# Design review: a minibinder against PTS sugar transporter subunit IIA

The binder covers a mostly helical surface of PTS sugar transporter subunit IIA from an unclassified Lactobacillus, where hydrophobic side chains lie beside a polar, acidic loop. All structures here are computer models, and the binding effects are predictions drawn from them, not measurements.

Target sequence, possibly one domain of the protein: MAEKELVLISHGTMAEGLKASAELIMGEQEHLHTVCLLPDESPEDFKNKFIAEIADMNLEDVTVFADLMGGTPANVVGQMIMGGKPIQLIAGMNLPLVIEWLNSQMNGNESDYITAGKAGMVNVTQMLTNMNK

Starting binder, 82 residues: MTKEQAQKFFDYLYKLAKEAKEEELKSGISTGKFLLLLIALAYVAKQEGMSDEDVKKLYDLAKGYSPKNAKFFLNLYNRIPV

Modelled complex:
Amino acid sequence: MAEKELVLISHGTMAEGLKASAELIMGEQEHLHTVCLLPDESPEDFKNKFIAEIADMNLEDVTVFADLMGGTPANVVGQMIMGGKPIQLIAGMNLPLVIEWLNSQMNGNESDYITAGKAGMVNVTQMLTNMNK
Amino acid sequence: MTKEQAQKFFDYLYKLAKEAKEEELKSGISTGKFLLLLIALAYVAKQEGMSDEDVKKLYDLAKGYSPKNAKFFLNLYNRIPV
């Protein structure tokens, strides 16, 4: 079976934190990877780390979640996509988005990732208030 | 939470999870809503001490979505600290 891969990219260590939180809930994940843009690193430094991380992957099977649209990590990967690399890139990642990707690998169901990321944003105060009405 | 409050919260989330399951199974597209509610229910069930009957309801709900979700639920529920 072809192995799908997820790479989380971020300013700072956000990607590592998301992986850790996802694994606390979902268990250890062999196909979940991270590349962080650390302090004092250039866009070229980040690009080299990203290329190294995906070196052995089939790019058609690579999905990338980035922290922010228009930030350095997303722009570096976006330039690769404009250059013809068949990578899927989604920005504005959160833990619900990561969990849904892992779920899609587990069940094989088609996922609407944008909807799934948004669905995890819940006004819990309002939900609890409405529950008591 | 009091026992009454915890049961009310559990029942509310369970209702939402059942609705999300039906919607996702009908469409054939995962929106992530069922899974997130199942996770929340696992935490509530474990940490608020819901009944064995309630835990079985969650297991059956997850199994109705897929056998893999039932296995995931049970593994998660067992790992959640009290």

Each variant is made from and compared with the working design, the best so far. Mutations are always in the binder.

## 1. F9→Y

F9, in the binder's first helix, packs against target L128 and M131. The model predicts unaltered binding for F9→Y. Tyrosine keeps those contacts and reaches target M127, but its hydroxyl finds no hydrogen-bond partner on the target. F9 stays.

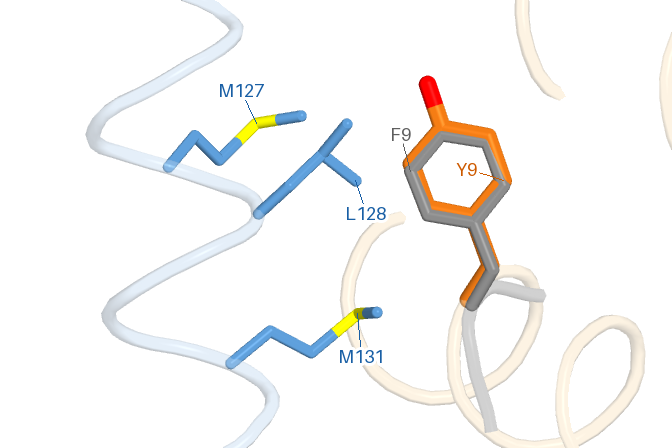
F9→Y beside target M127, L128 and M131, with the old side chain gray, the new one orange and target residues blue. Only one of the repeated predictions is pictured each time, with dashes for its possible hydrogen bonds; some don't hold up in repeat predictions, and the text doesn't count them.

## 2. L13→V

L13, a turn further along, rests on target M127. The L13→V variant is predicted to bind about equally well. The shorter valine has no steady target contact, and binder R79 loses its hydrogen bond to the target L24 backbone. Both contacts appear dispensable, but L13 stays.

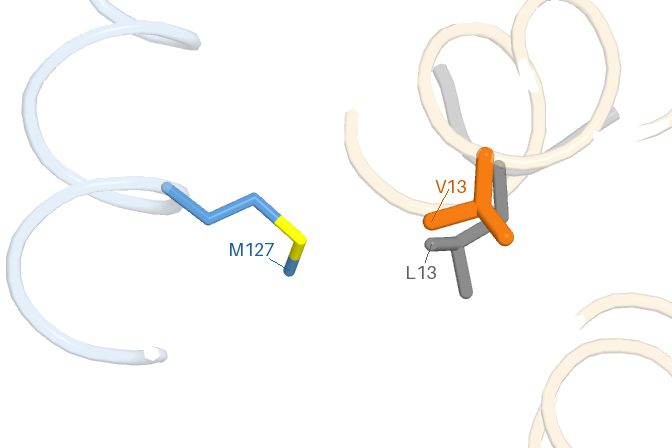
L13→V near target M127.

## 3. Y12→R

Y12, also in the first helix, lies against target M127 and M131. The Y12→R variant is expected to bind as strongly. Arginine only grazes target N130 and M131, while binder K8 gains a hydrogen bond to the M131 backbone, which may offset the lost packing. Y12 stays.

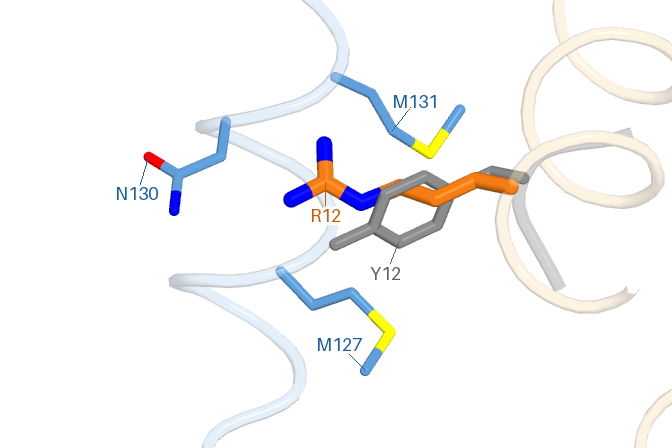
Y12→R with target M127, N130 and M131.

## 4. I29→K + I39→L

Binder loop residue I29 touches target S111, and I39, in the second helix, packs against target I25 and I99. Predicted binding is unchanged. K29 lies against target D112, with no evident benefit from the opposite charges, and L39 preserves the hydrophobic contacts. Neither mutation is kept.

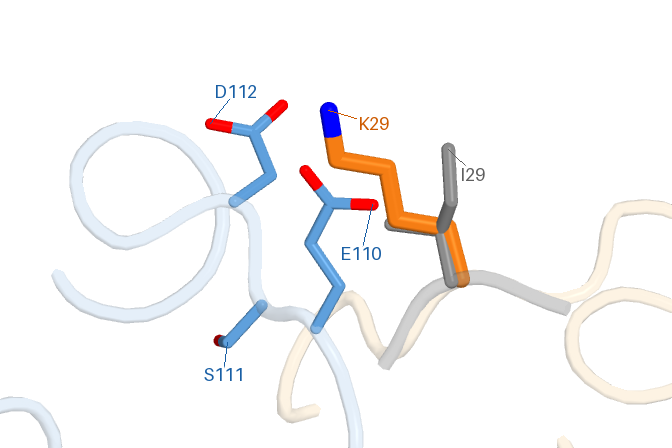
I29→K beside target E110, S111 and D112.

## 5. K8→R

K8, in the first helix, hydrogen-bonds to target N132. The K8→R variant binds about equally, according to the model. Arginine makes the same bond, so either long, basic donor seems to serve. K8 stays.

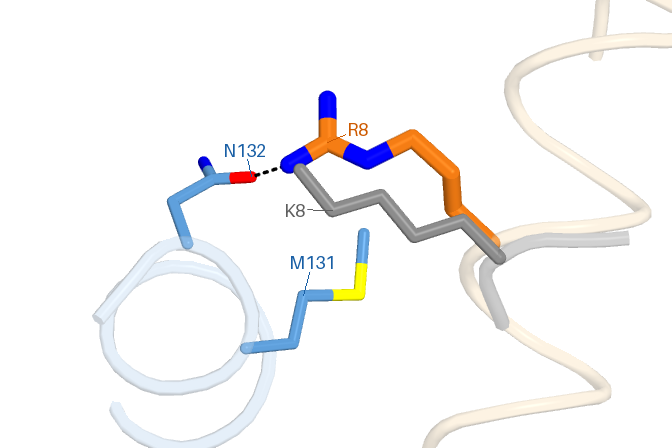
K8→R with target M131 and N132.

## 6. T31→Y

T31, in the binder's loop, packs against target T115. The T31→Y variant is expected to bind as strongly. The ring keeps that contact and extends to target D112, suggesting spare room but little reward for filling it. T31 stays.

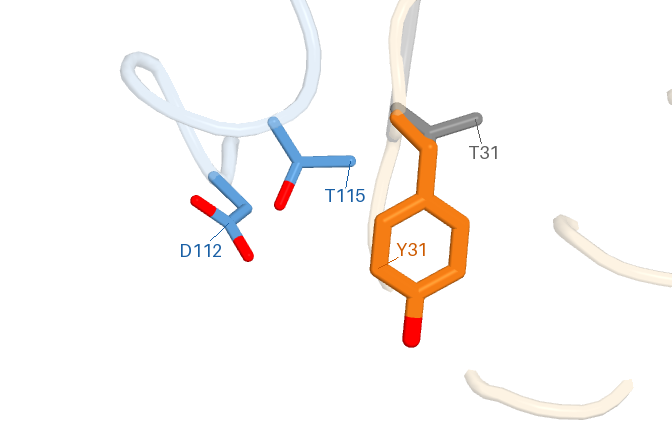
T31→Y beside target D112 and T115.

## 7. I39→V

I39 spans target I25 and I99. The model indicates unaltered binding for I39→V. Valine holds I25 but falls short of I99. With leucine also tolerated, the position appears to accept aliphatic side chains of varying shape. I39 stays.

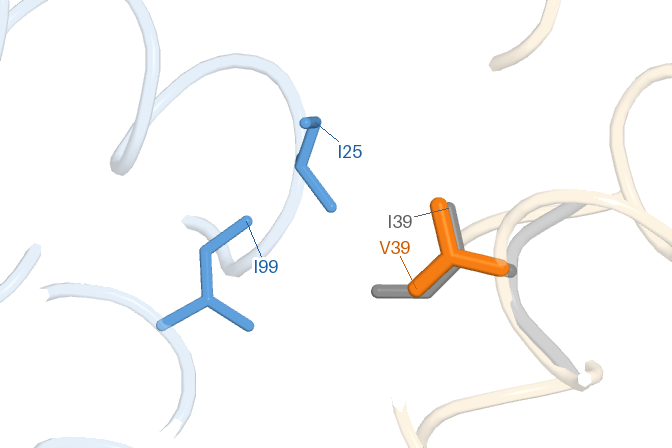
I39→V with target I25 and I99.

## 8. F9→K

The F9 ring sits on target L128 and M131. The F9→K variant is predicted to bind the target better. Lysine packs only against M131, and binder F72 loses touch with target M106, so the contacts do not explain the gain. A flexible, charged side chain may suit this site better than either aromatic ring. F9→K enters the working design.

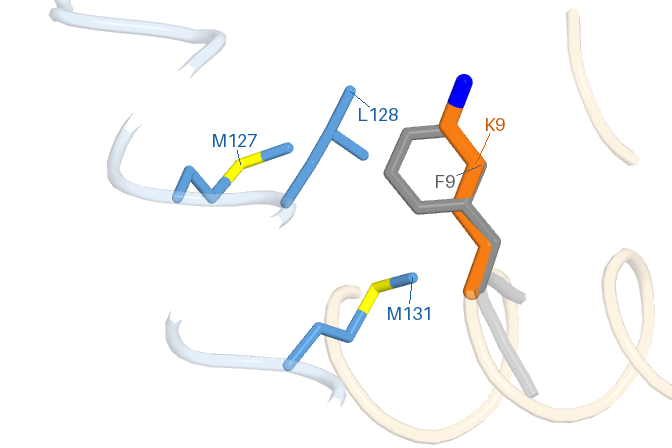
F9→K beside target M127, L128 and M131.

## 9. L36→Y + N69→G

L36, in the second helix, packs against target P96. N69, in the fourth, hydrogen-bonds to target N103 and N107. The variant is predicted to bind less strongly.

Y36 hydrogen-bonds to the backbone of target P96 and A116 and packs against both, as well as A119 and G120. G69 loses the asparagine's bonds. Binder I29 and S66 gain packing on target E110 and N107, respectively, but I39 and F72 leave target I25, and R79 loses target L24. The ring may displace the binder, and glycine may weaken its helix. Neither is kept.

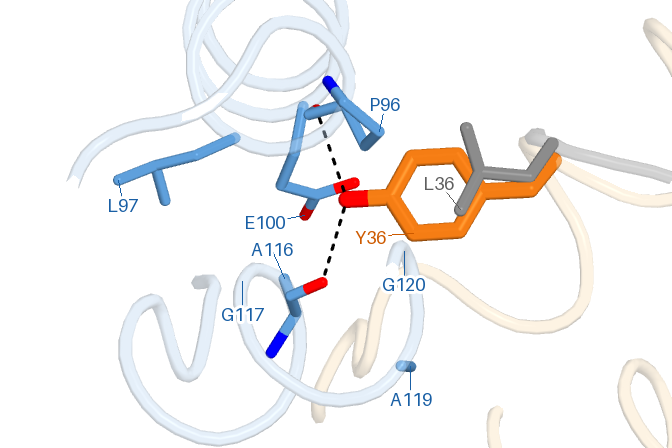
L36→Y among target P96, L97, E100, A116, G117, A119 and G120.

## 10. K33→T

K33, in the second helix, only brushes target A119. The model predicts impaired binding for K33→T. Threonine brushes the same residue, leaving no contact change to explain the loss. Its lower helix propensity, or the missing positive charge near an acidic surface, could matter. K33 stays.

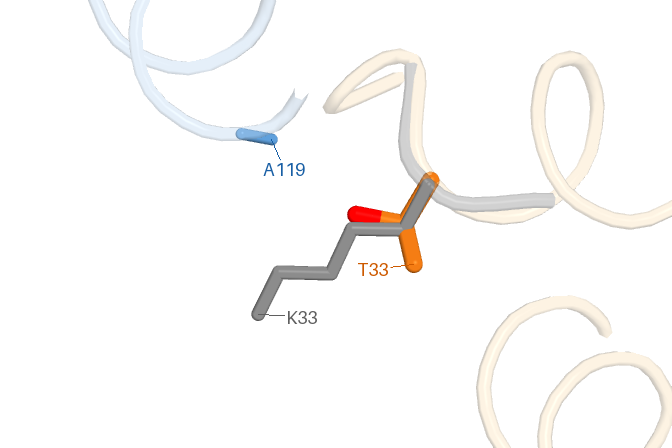
K33→T near target A119.

## 11. S30→D + K68→M

Binder loop residue S30 hydrogen-bonds to target E100, pairs backbone to backbone with target E110 and D112, and touches S111. K68, in the fourth helix, packs against target M106 and hydrogen-bonds to its backbone. This variant is expected to bind far worse.

The model cannot place it reliably. Aspartate would bring negative charge against E100, and methionine cannot donate lysine's hydrogen bond, so either mutation could be responsible. Both are dropped.

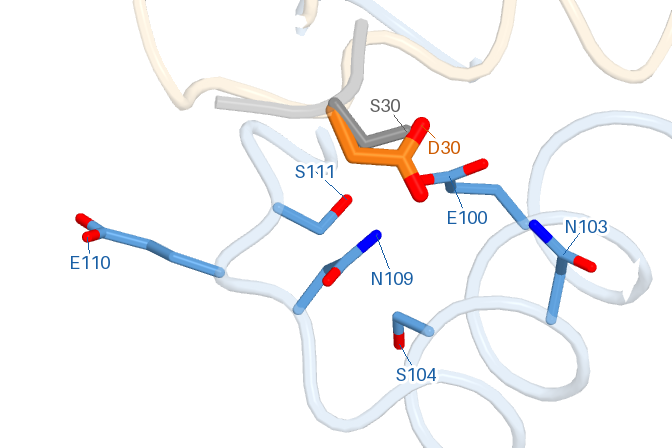
S30→D, with the variant laid onto the earlier design's pose, among target E100, N103, S104, N109, E110 and S111.

## 12. L36→Y

The leucine against target P96 is now replaced alone. The L36→Y variant is predicted to bind less strongly. Tyrosine leaves P96 and lies against target A119, G120 and V122. It reaches toward A119 and G120 in both variants carrying it, suggesting that the ring is too large for leucine's place. L36 stays.

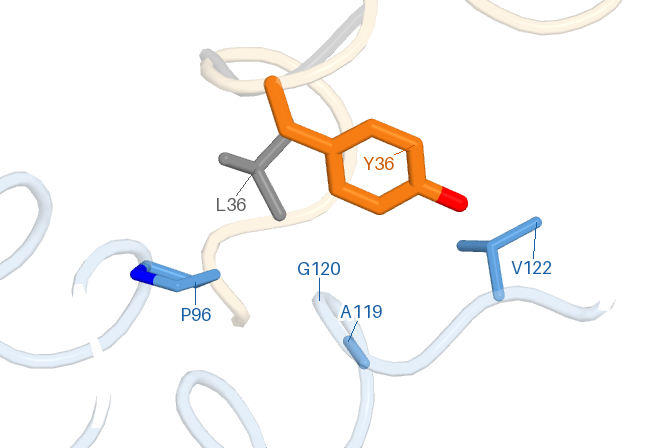
L36→Y with target P96, A119, G120 and V122.

## 13. L76→M + R79→Y

In the fourth helix, L76 lightly touches target I25, and R79 hydrogen-bonds to the backbone of target L24 and I25. The model predicts greatly impaired binding and finds no trustworthy arrangement of the complex. Tyrosine probably cannot reproduce arginine's bonding to backbone carbonyls, though M76 may also contribute. Neither is kept.

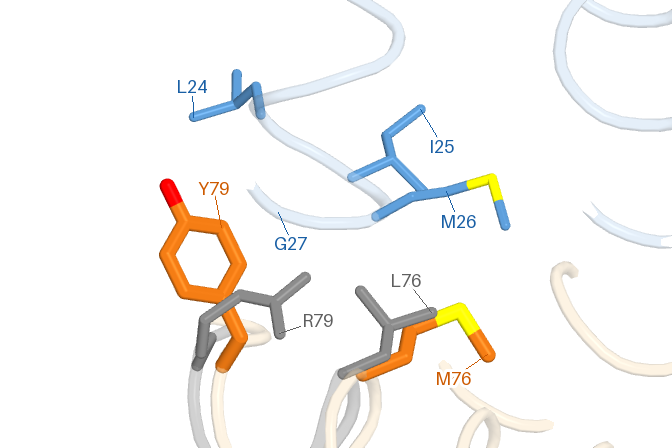
L76→M + R79→Y near target L24, I25, M26 and G27.

## 14. K9→F + T31→D

Binder K9 touches target M131, and T31 touches target T115. The variant is predicted to bind far worse. F9 packs against target M127, L128 and M131, and D31 still meets T115. Binder K33 and F72 gain packing on target A119 and M106, and binder Y65 hydrogen-bonds to target N109.

More contacts need not mean a better design. Restoring F9 undoes a predicted gain, and D31 may add repulsion near target D112, although it is not tested alone. Both are dropped.

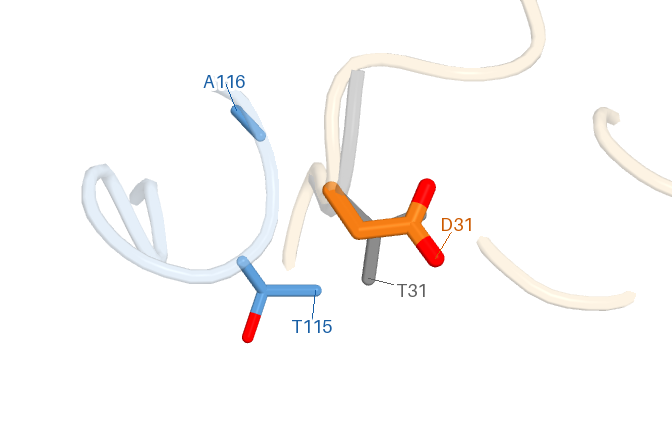
T31→D beside target T115 and A116.

## 15. R79→W

R79 bonds to the target backbone at L24 and I25, where a helix ends. The R79→W variant is expected to bind much less strongly. Tryptophan packs against L24 without those hydrogen bonds, and binder I39 loses target I25. Carbonyls at a helix end suit a positively charged donor, which likely explains why an aromatic ring is a poor substitute. R79 stays.

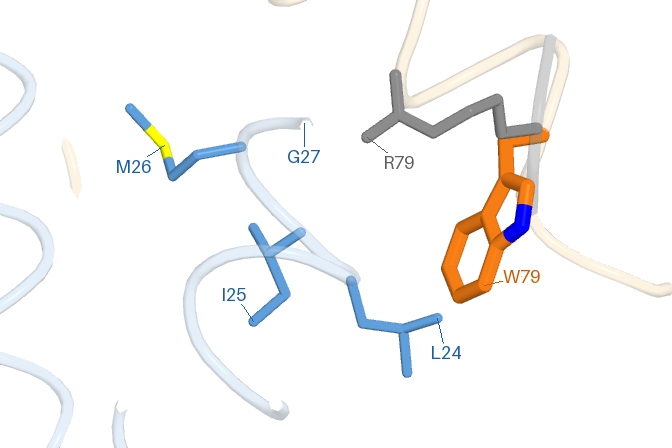
R79→W with target L24, I25, M26 and G27.

## 16. L35→I + S66→R

L35, in the second helix, packs against target I99 and N103. Binder loop residue S66 hydrogen-bonds to target N107. The model predicts improved binding.

I35 keeps leucine's partners, R66 trades the hydrogen bond for packing against target N107 and N109, and binder F72 regains target M106. Isoleucine may fit more snugly, or arginine may complement the acidic loop nearby; their contributions cannot be separated. Both enter the working design.

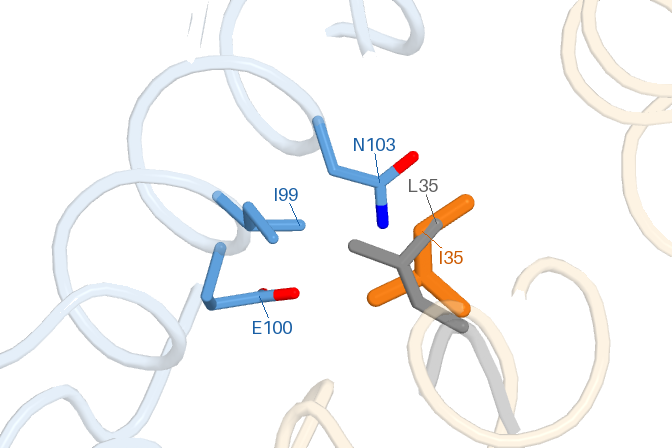
L35→I beside target I99, E100 and N103.

## 17. L76→E

L76 makes only glancing contact with target I25. The L76→E variant is predicted to bind far worse. Glutamate still grazes I25, and binder I29 loses target S111, small changes for so large an effect. A charge may be costly beside this hydrophobic patch, or leucine may support the binder's own fold. L76 stays.

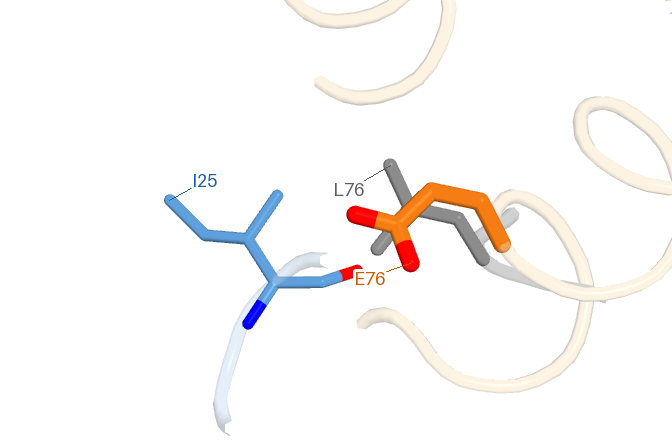
L76→E near target I25.

## The resulting design

The best design carries F9→K + L35→I + S66→R. It is predicted to bind far better than the starting binder, with a confidently modelled interface.

Final sequence: MTKEQAQKKFDYLYKLAKEAKEEELKSGISTGKFILLLIALAYVAKQEGMSDEDVKKLYDLAKGYRPKNAKFFLNLYNRIPV

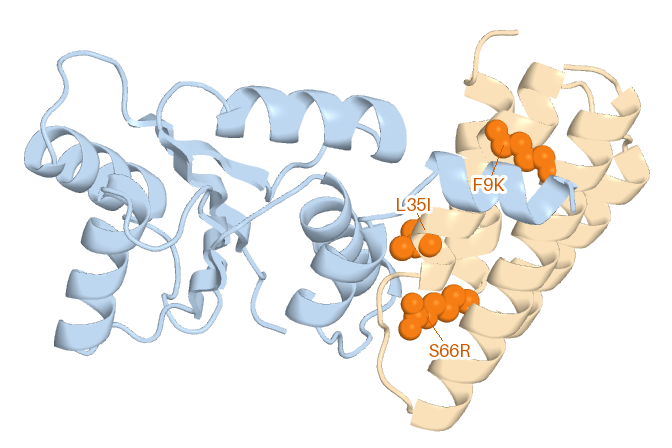
The whole final complex, with the target pale blue, the binder pale orange and side chains that differ from the start as orange spheres.

## What this target wants

The predictions favor aliphatic side chains at binder positions 35, 36 and 39, covering target I25, P96 and I99, with leucine preferred to tyrosine at 36. F72, never mutated, adds packing against target I25, M26 and M106.

Around that patch, the models favor retaining hydrogen-bond donors: R79 at the target L24 and I25 backbone, S30 at target E100, K68 at the target M106 backbone, and N69 at target N103. The evidence is clearest for R79, since the others change only in pairs. They also favor lysine at 9 and 33, and I35 together with R66.

Binder positions 8, 12, 13, 29 and 39 tolerate the mutations tried, and 31 accepts tyrosine. The predictions argue against aromatic rings at 9, 36 and 79, threonine at 33 and glutamate at 76, and more tentatively against aspartate at 30 or 31, near the target's acidic residues.